The target was the DUF488 domain-containing protein from Iapetusvirus.

Target sequence: MRMVWSYREKAFECFTIQIAKHRLLHRTDVEFLDTTVKSGDKVFAPSTELLWAYKCGHLTEAEYVERFYRLCRQRFRRDPEPWLRLIRKGRVALACYCRDGEFCHRHLLVDILEKICRSEGIAFYYGGEITC

Starting nanobody, numbered sequentially along the chain: QVQLVESGGGLVQAGGSLRLSCAASGITLSDYTVGWYRQAPGKERELVAGILSITGRTYYADSVKGRFTISRDNAKNTVYLQMNSLKPEDTAVYYCAARYTFEKEYDYWGQGTQVTVSS

Structure prediction before any mutation:
Amino acid sequence: MRMVWSYREKAFECFTIQIAKHRLLHRTDVEFLDTTVKSGDKVFAPSTELLWAYKCGHLTEAEYVERFYRLCRQRFRRDPEPWLRLIRKGRVALACYCRDGEFCHRHLLVDILEKICRSEGIAFYYGGEITC
Amino acid sequence: QVQLVESGGGLVQAGGSLRLSCAASGITLSDYTVGWYRQAPGKERELVAGILSITGRTYYADSVKGRFTISRDNAKNTVYLQMNSLKPEDTAVYYCAARYTFEKEYDYWGQGTQVTVSS
Repeated sequence: MRMVWSYREKAFECFTIQIAKHRLLHRTDVEFLDTTVKSGDKVFAPSTELLWAYKCGHLTEAEYVERFYRLCRQRFRRDPEPWLRLIRKGRVALACYCRDGEFCHRHLLVDILEKICRSEGIAFYYGGEITC
Repeated sequence: QVQLVESGGGLVQAGGSLRLSCAASGITLSDYTVGWYRQAPGKERELVAGILSITGRTYYADSVKGRFTISRDNAKNTVYLQMNSLKPEDTAVYYCAARYTFEKEYDYWGQGTQVTVSS
């Protein structure tokens, strides 16, 4: 049972979605965030180098996770505002090409955003993958 | 006084199985992203498997994928590493590590448990 929020600007709800399913958000208050390297917001995307190293088989999942966290940590230290601005939107769906269940940086972003919310005193909820 | 205590290591023949446990005290481990690392003599420490705090998604090194499974039992405040089809190259000291904040790589490390796989 979800708790009723007494003041919405102190809560953030995060979802994941396949980019192809973006139309599911058209009549909702959920903000779409493209996290892909090519077309998305680069603050939340892997670097081109990281993505290609993984796709070419030069990195394991474990190595990708460590490098992606390090990259995001460096970006946050340099400028936390894009992250905080995203959280202030209140309800956001993180989009990428990957199918539900595949290894994907979107789930690392869910973890990162939760930890930032924790440090900022903001209640965090993961609403799952939007499929329908 | 946070402690992570690994157990379940030992000597096993190649092809065998072991289940490692990382029991936590002083923290609620389900709030943490937890990783298992290993270090063989003369080698760098490597991440073997991890489990994310919120989504529970898991990730693995290629050398263990399909053979090892990380899991979590919140009621026991414990994370496990089920290690099947063990090979001599899996011989190492295994450590668990926990991360709470985004700003650090890891907040806590266990003392380690030795796994030795004989041929």

All structures and binding effects described here were computed, and none was measured.

## Mutant 1: L52M, R57D

With L52M and R57D in CDR2, binding was predicted to be compromised. M52 still lay against target H107 and L108 but lost the leucine's contact with D111. D57 kept the hydrogen bond to target H107 and gave up the salt bridge to target D100. An acid near that aspartate may have been unfavorable, although the two mutations were not separated. The starting design remained the running best.

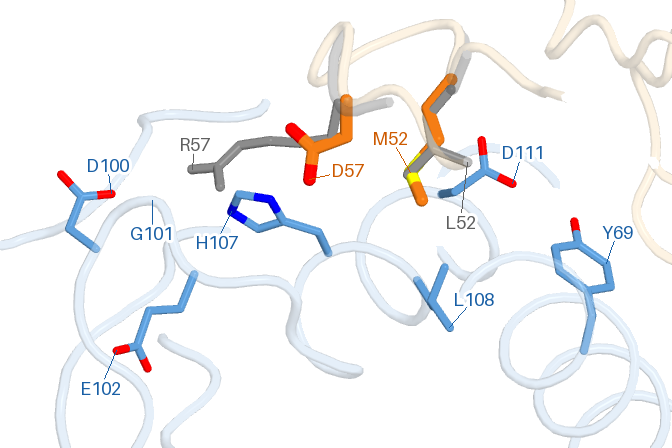
L52M and R57D near target D100, H107, L108 and D111, with old side chains in gray, new ones in orange and target residues in blue. Each close-up shows one of several predicted models, with close polar atoms joined by dashes; the description keeps to bonds found in a majority of the models.

## Mutant 2: Y59M, Y100S, F102N

The predicted affinity of the Y59M, Y100S, F102N mutant sank far below the running best. Y59 had rested on target V65, Y100 had packed against and hydrogen-bonded to target R118, and F102 had nestled among target Y69, C72, R73, F76, I112, K115 and I116. The mutant could not be placed reliably on the target. Removing three aromatic rings probably cost too much packing, and the mutations were dropped.

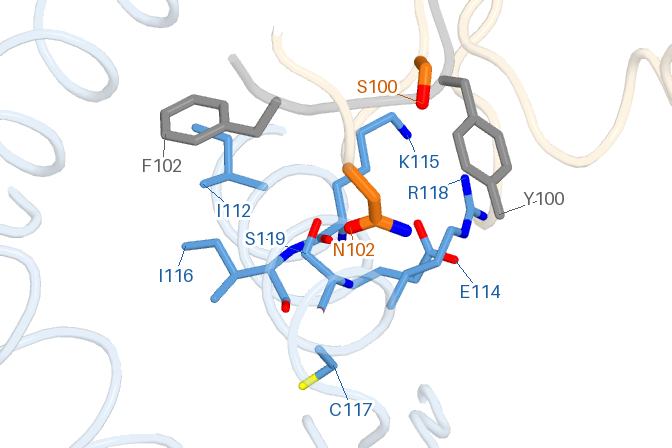
F102N and Y100S laid onto the earlier design's pose, near target I112, K115, I116 and R118.

## Mutant 3: Y59D

With Y59D alone on the binder, computed affinity decreased sharply relative to the running best. No dependable binding pose emerged, and the mutation was discarded. A short, charged aspartate was presumably a poor substitute for a ring covering the nonpolar target V65, particularly with the acidic target E61 nearby.

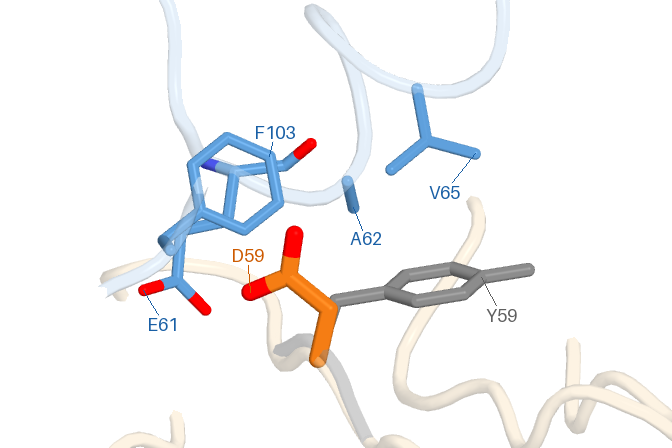
Y59D laid onto the earlier design's pose, beside target E61, A62, V65 and F103.

## Mutant 4: D31W, R57Q, Y100P

The binding prediction for D31W, R57Q and Y100P was a loss. W31 only grazed target R118, where D31 had made a backbone hydrogen bond, and P100 lost the tyrosine's hold on the same arginine. Q57 kept its contacts with target H107 and added F103, but had no salt bridge to target D100. Elsewhere, the binder's T33 lost its hydrogen bonds. Weaker engagement of target R118 was one plausible cause among several, and none of the mutations was kept.

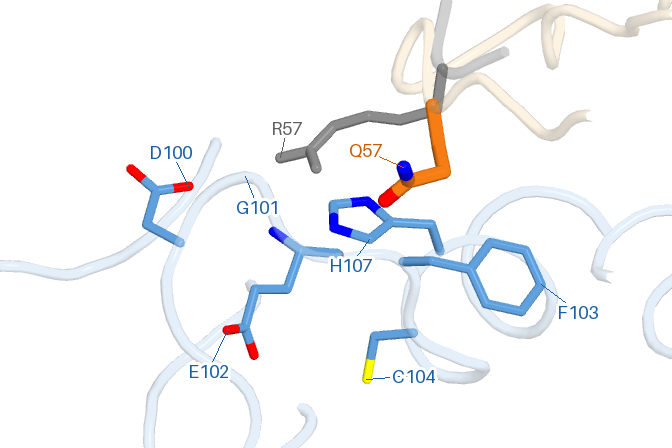
R57Q beside target D100, F103 and H107.

## Mutant 5: I54R, F102M

The I54R, F102M mutant's modelled grip on the target was tighter than before. R54 preserved the isoleucine's packing against target E114, F124 and Y126 and added a salt bridge to E114, despite lying near the positive target R118. M102 covered less than phenylalanine had, losing target C72, F76 and I116. The salt bridge seemed the likelier source of the gain, though this pair could not establish that. Both mutations entered the running best.

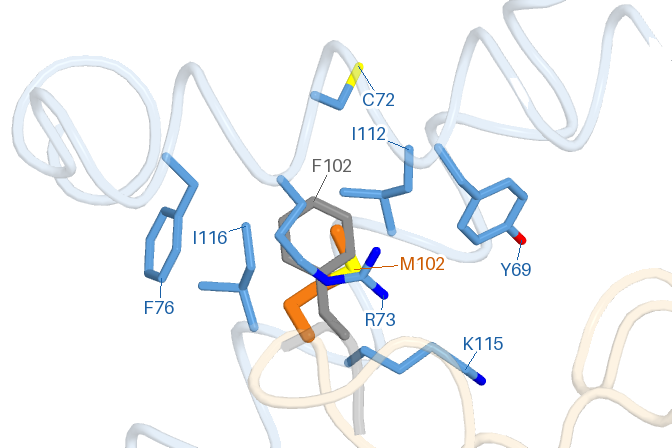
F102M among target Y69, C72, R73, F76, I112, K115 and I116.

## Mutant 6: T33V, Y100F

Making T33V and Y100F was predicted to compromise binding severely. Each mutation removed a hydroxyl. T33 in CDR1 had hydrogen-bonded to target D111 and K115, while Y100 had met target R118 through packing and a backbone hydrogen bond. Valine may have left charged target groups without a polar partner, but with no trustworthy pose the cause stayed open. Neither mutation was retained.

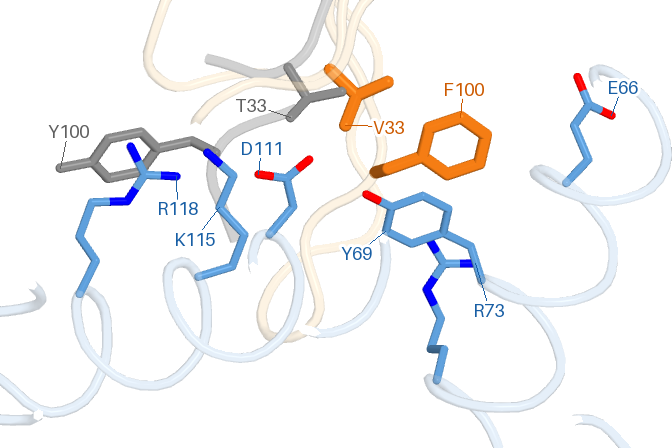
T33V and Y100F with target Y69, D111, K115 and R118.

## Mutant 7: M102F, K104R

The M102F, K104R mutant's expected affinity stayed about level with the running best, which was left unchanged. The restored phenylalanine regained target C72, F76 and I116 but lost Y69. R104, like the lysine before it, only brushed target R73. Unless the two effects cancelled, methionine and phenylalanine served about equally well at binder position 102.

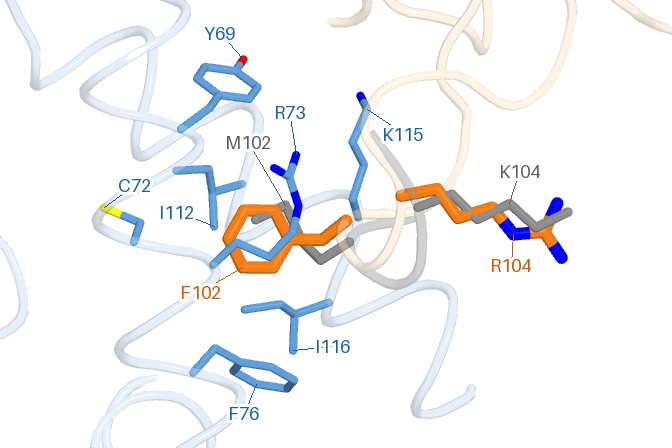
M102F and K104R near target C72, R73, F76 and I116.

## Mutant 8: R57T, R99Q, M102F

With R57T, R99Q and M102F on the binder, predicted affinity increased over the running best. T57 held on to target H107 while giving up the salt bridge to target D100, so that bridge appeared dispensable. Q99 lost contact with target Y69 and stayed against K115, and it no longer put a positive charge beside target R73. F102 again reached target C72, F76 and I116. Relief of charge repulsion may have helped, but no mutation was isolated, and all three were carried forward.

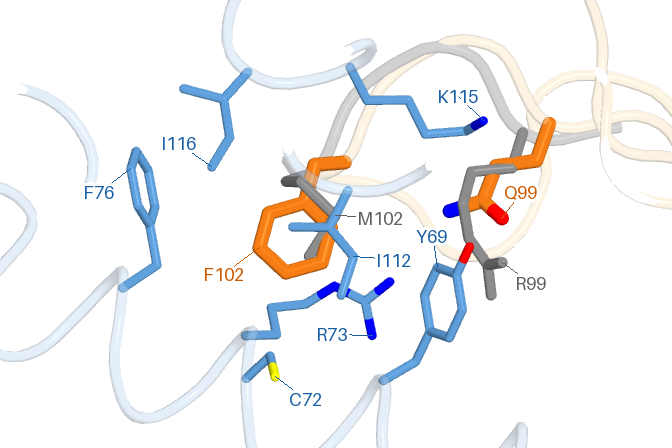
M102F and R99Q among target Y69, R73, F76, I112 and K115.

## Mutant 9: R54F

The computed verdict on R54F was a large loss of binding. Phenylalanine packed against target E114, F124 and Y126 but could not form the salt bridge to E114. Its CDR2 neighbors changed too: S53 traded a hydrogen bond to target E114 for bonds to D111 and K115, while L52 lost its packing on target H107 and T57 its hydrogen bond there. The site seemed to value charge pairing over extra nonpolar contact, and R54 stayed.

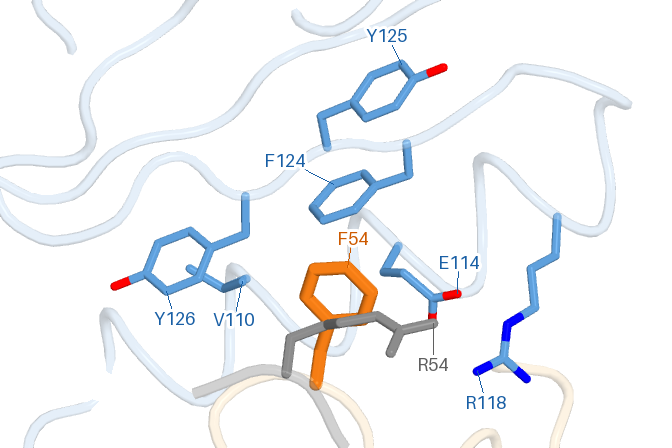
R54F beside target E114, R118, F124 and Y126.

## Mutant 10: D31Y

The D31Y mutant's predicted grip was looser than before. The backbone hydrogen bond to target R118 survived, and the binder's R54 even gained contact with target F124, so the contacts did not explain the loss. Aspartate may have offered a longer-range attraction to the target arginine. D31 was kept.

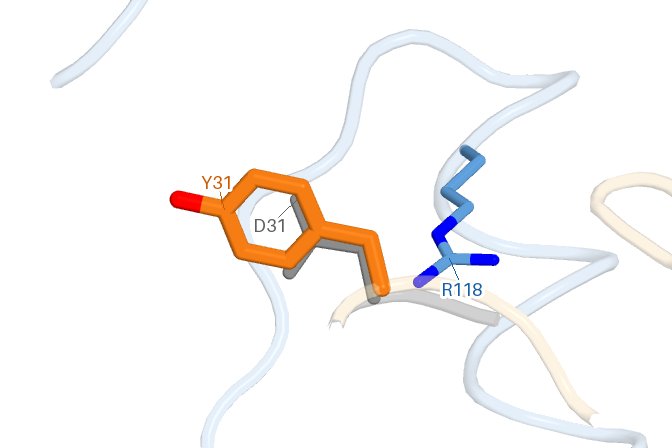
D31Y next to target R118.

## Mutant 11: T57N

With T57N, binding was expected to be essentially untouched. Asparagine still lay against target H107 but no longer hydrogen-bonded to it, which suggested that this bond contributed little. The running best kept T57.

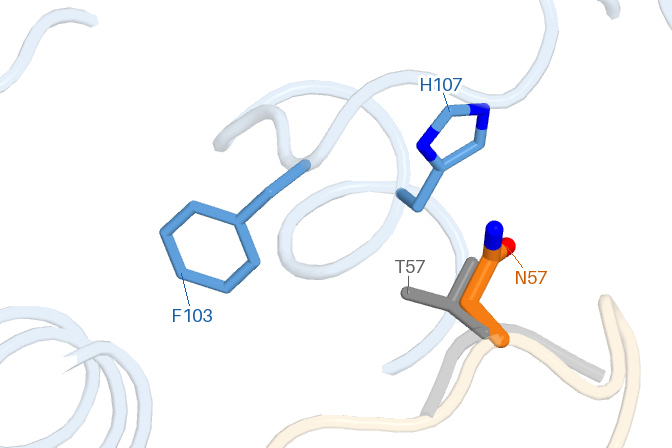
T57N beside target F103 and H107.

## Mutant 12: T33S, T57S, F102R

The modelled affinity of the T33S, T57S, F102R mutant fell far below the running best, and no credible pose was found. The serines kept a hydroxyl but shed a methyl group where the threonines had met target D111, K115 and H107. F102R put a positive charge at a position that had faced a largely nonpolar pocket flanked by target R73 and K115. That looked the most disruptive change, though it was not tested alone. All three were dropped.

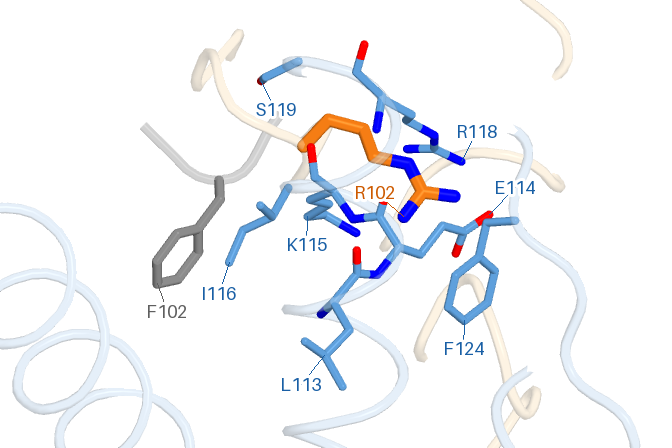
F102R laid onto the earlier design's pose, near target K115, I116 and R118.

## Mutant 13: R54G, F102Y

With R54G and F102Y on the binder, computed affinity decreased greatly relative to the running best. G54 made only a backbone hydrogen bond to target E114, losing the salt bridge and the packing on E114 and Y126. Y102 hydrogen-bonded to the backbone of target Y69 and R73 but lost F76. The result fit the earlier cost of replacing R54, although burying a hydroxyl may also have hurt. Neither mutation was kept.

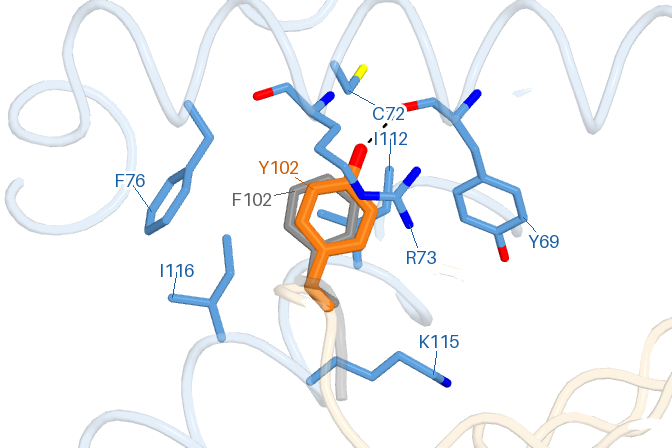
F102Y among target Y69, C72, R73, F76 and I112.

## Mutant 14: T33K

The binding prediction for T33K was a gain. Lysine gave up the threonine's hydrogen bonds to target D111 and K115 and lay against target Y69 instead. Elsewhere, the binder's Y37 gained a hydrogen bond to target E66, and its Q99 and K104 gained backbone hydrogen bonds to target K115 and R73, respectively. A long lysine side chain can pack well on an aromatic ring, and this contact, with the added bonds, apparently outweighed what was lost. T33K joined the running best.

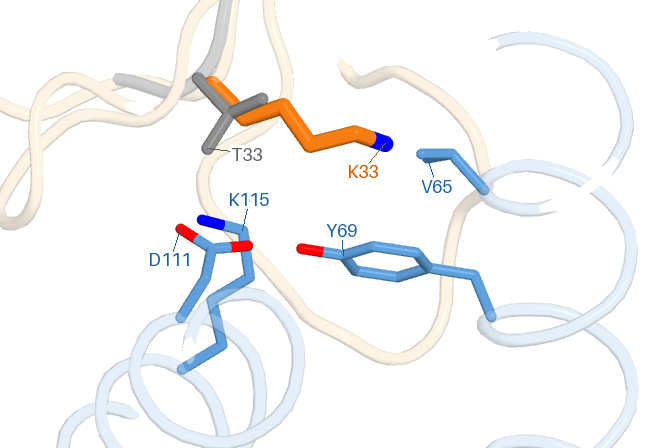
T33K with target V65, Y69, D111 and K115.

## Mutant 15: Y59V

The Y59V mutant's modelled grip was far looser than before. Valine still touched target V65 and F103 but no longer reached E61, and the binder's Q99 lost its backbone hydrogen bond to target K115. Taken with Y59D, this suggested that the position needed the tyrosine's size and shape, and that nonpolar character alone was insufficient. Y59 stayed.

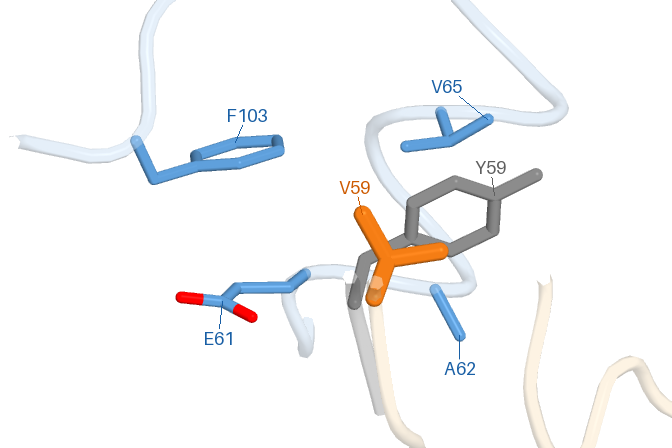
Y59V beside target E61, A62, V65 and F103.

## Mutant 16: T58F, Y100Q

Introducing T58F and Y100Q was predicted to compromise binding badly. Binder position 58 barely reached the target with either side chain. Q100 only skimmed target K115 and R118, losing the tyrosine's packing and backbone hydrogen bond at R118, and the neighboring Q99 lost its backbone bond to target K115. The contacts pointed toward Y100Q, but an effect of the bulky F58 on CDR2 could not be excluded. Both were discarded.

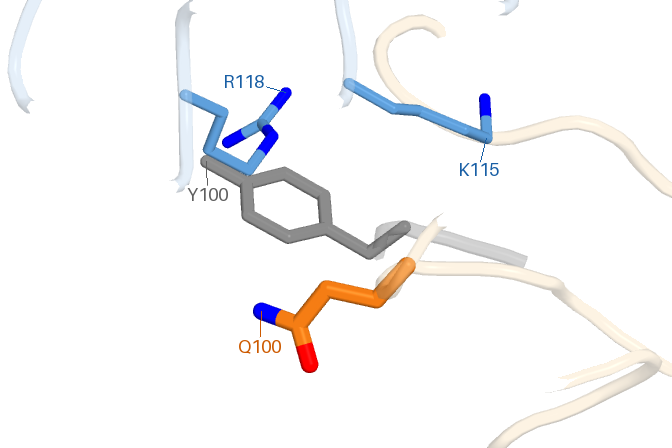
Y100Q beside target K115 and R118.

## The final design and the target's preferences

The best design overall was mutant 14, which carried T33K, I54R, R57T and R99Q, with position 102 back at phenylalanine. It was predicted to bind far better than the starting nanobody, and its interface was modelled with confidence.

Final sequence: QVQLVESGGGLVQAGGSLRLSCAASGITLSDYKVGWYRQAPGKERELVAGILSRTGTTYYADSVKGRFTISRDNAKNTVYLQMNSLKPEDTAVYYCAAQYTFEKEYDYWGQGTQVTVSS

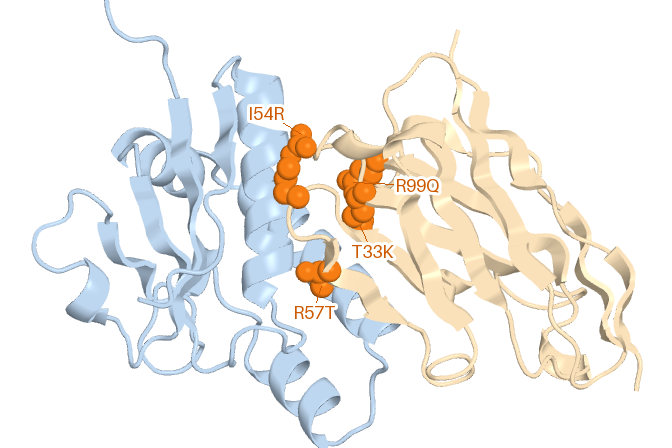
The final complex, with the target in pale blue, the binder in pale orange and the side chains that differ from the start as orange spheres.

The clearest preferences came from single mutations. The predictions favored an arginine at binder position 54 to pair with target E114, a tyrosine at 59 to span target E61, V65 and F103, and a lysine at 33 to lie against target Y69. They also preferred aspartate to tyrosine at 31, near target R118.

With less certainty, the combined mutations favored phenylalanine or methionine at binder position 102, between the target helices bearing F76 and I112, and a tyrosine at 100 against target R118. A neutral glutamine suited position 99, where arginine had sat close to target R73. Threonine or asparagine served at 57, against target H107.

The changes to avoid, by these predictions, were removing the arginine at binder position 54, shrinking the side chain at 59 and, more tentatively, replacing the tyrosine at 100 or putting a polar or charged group at 102.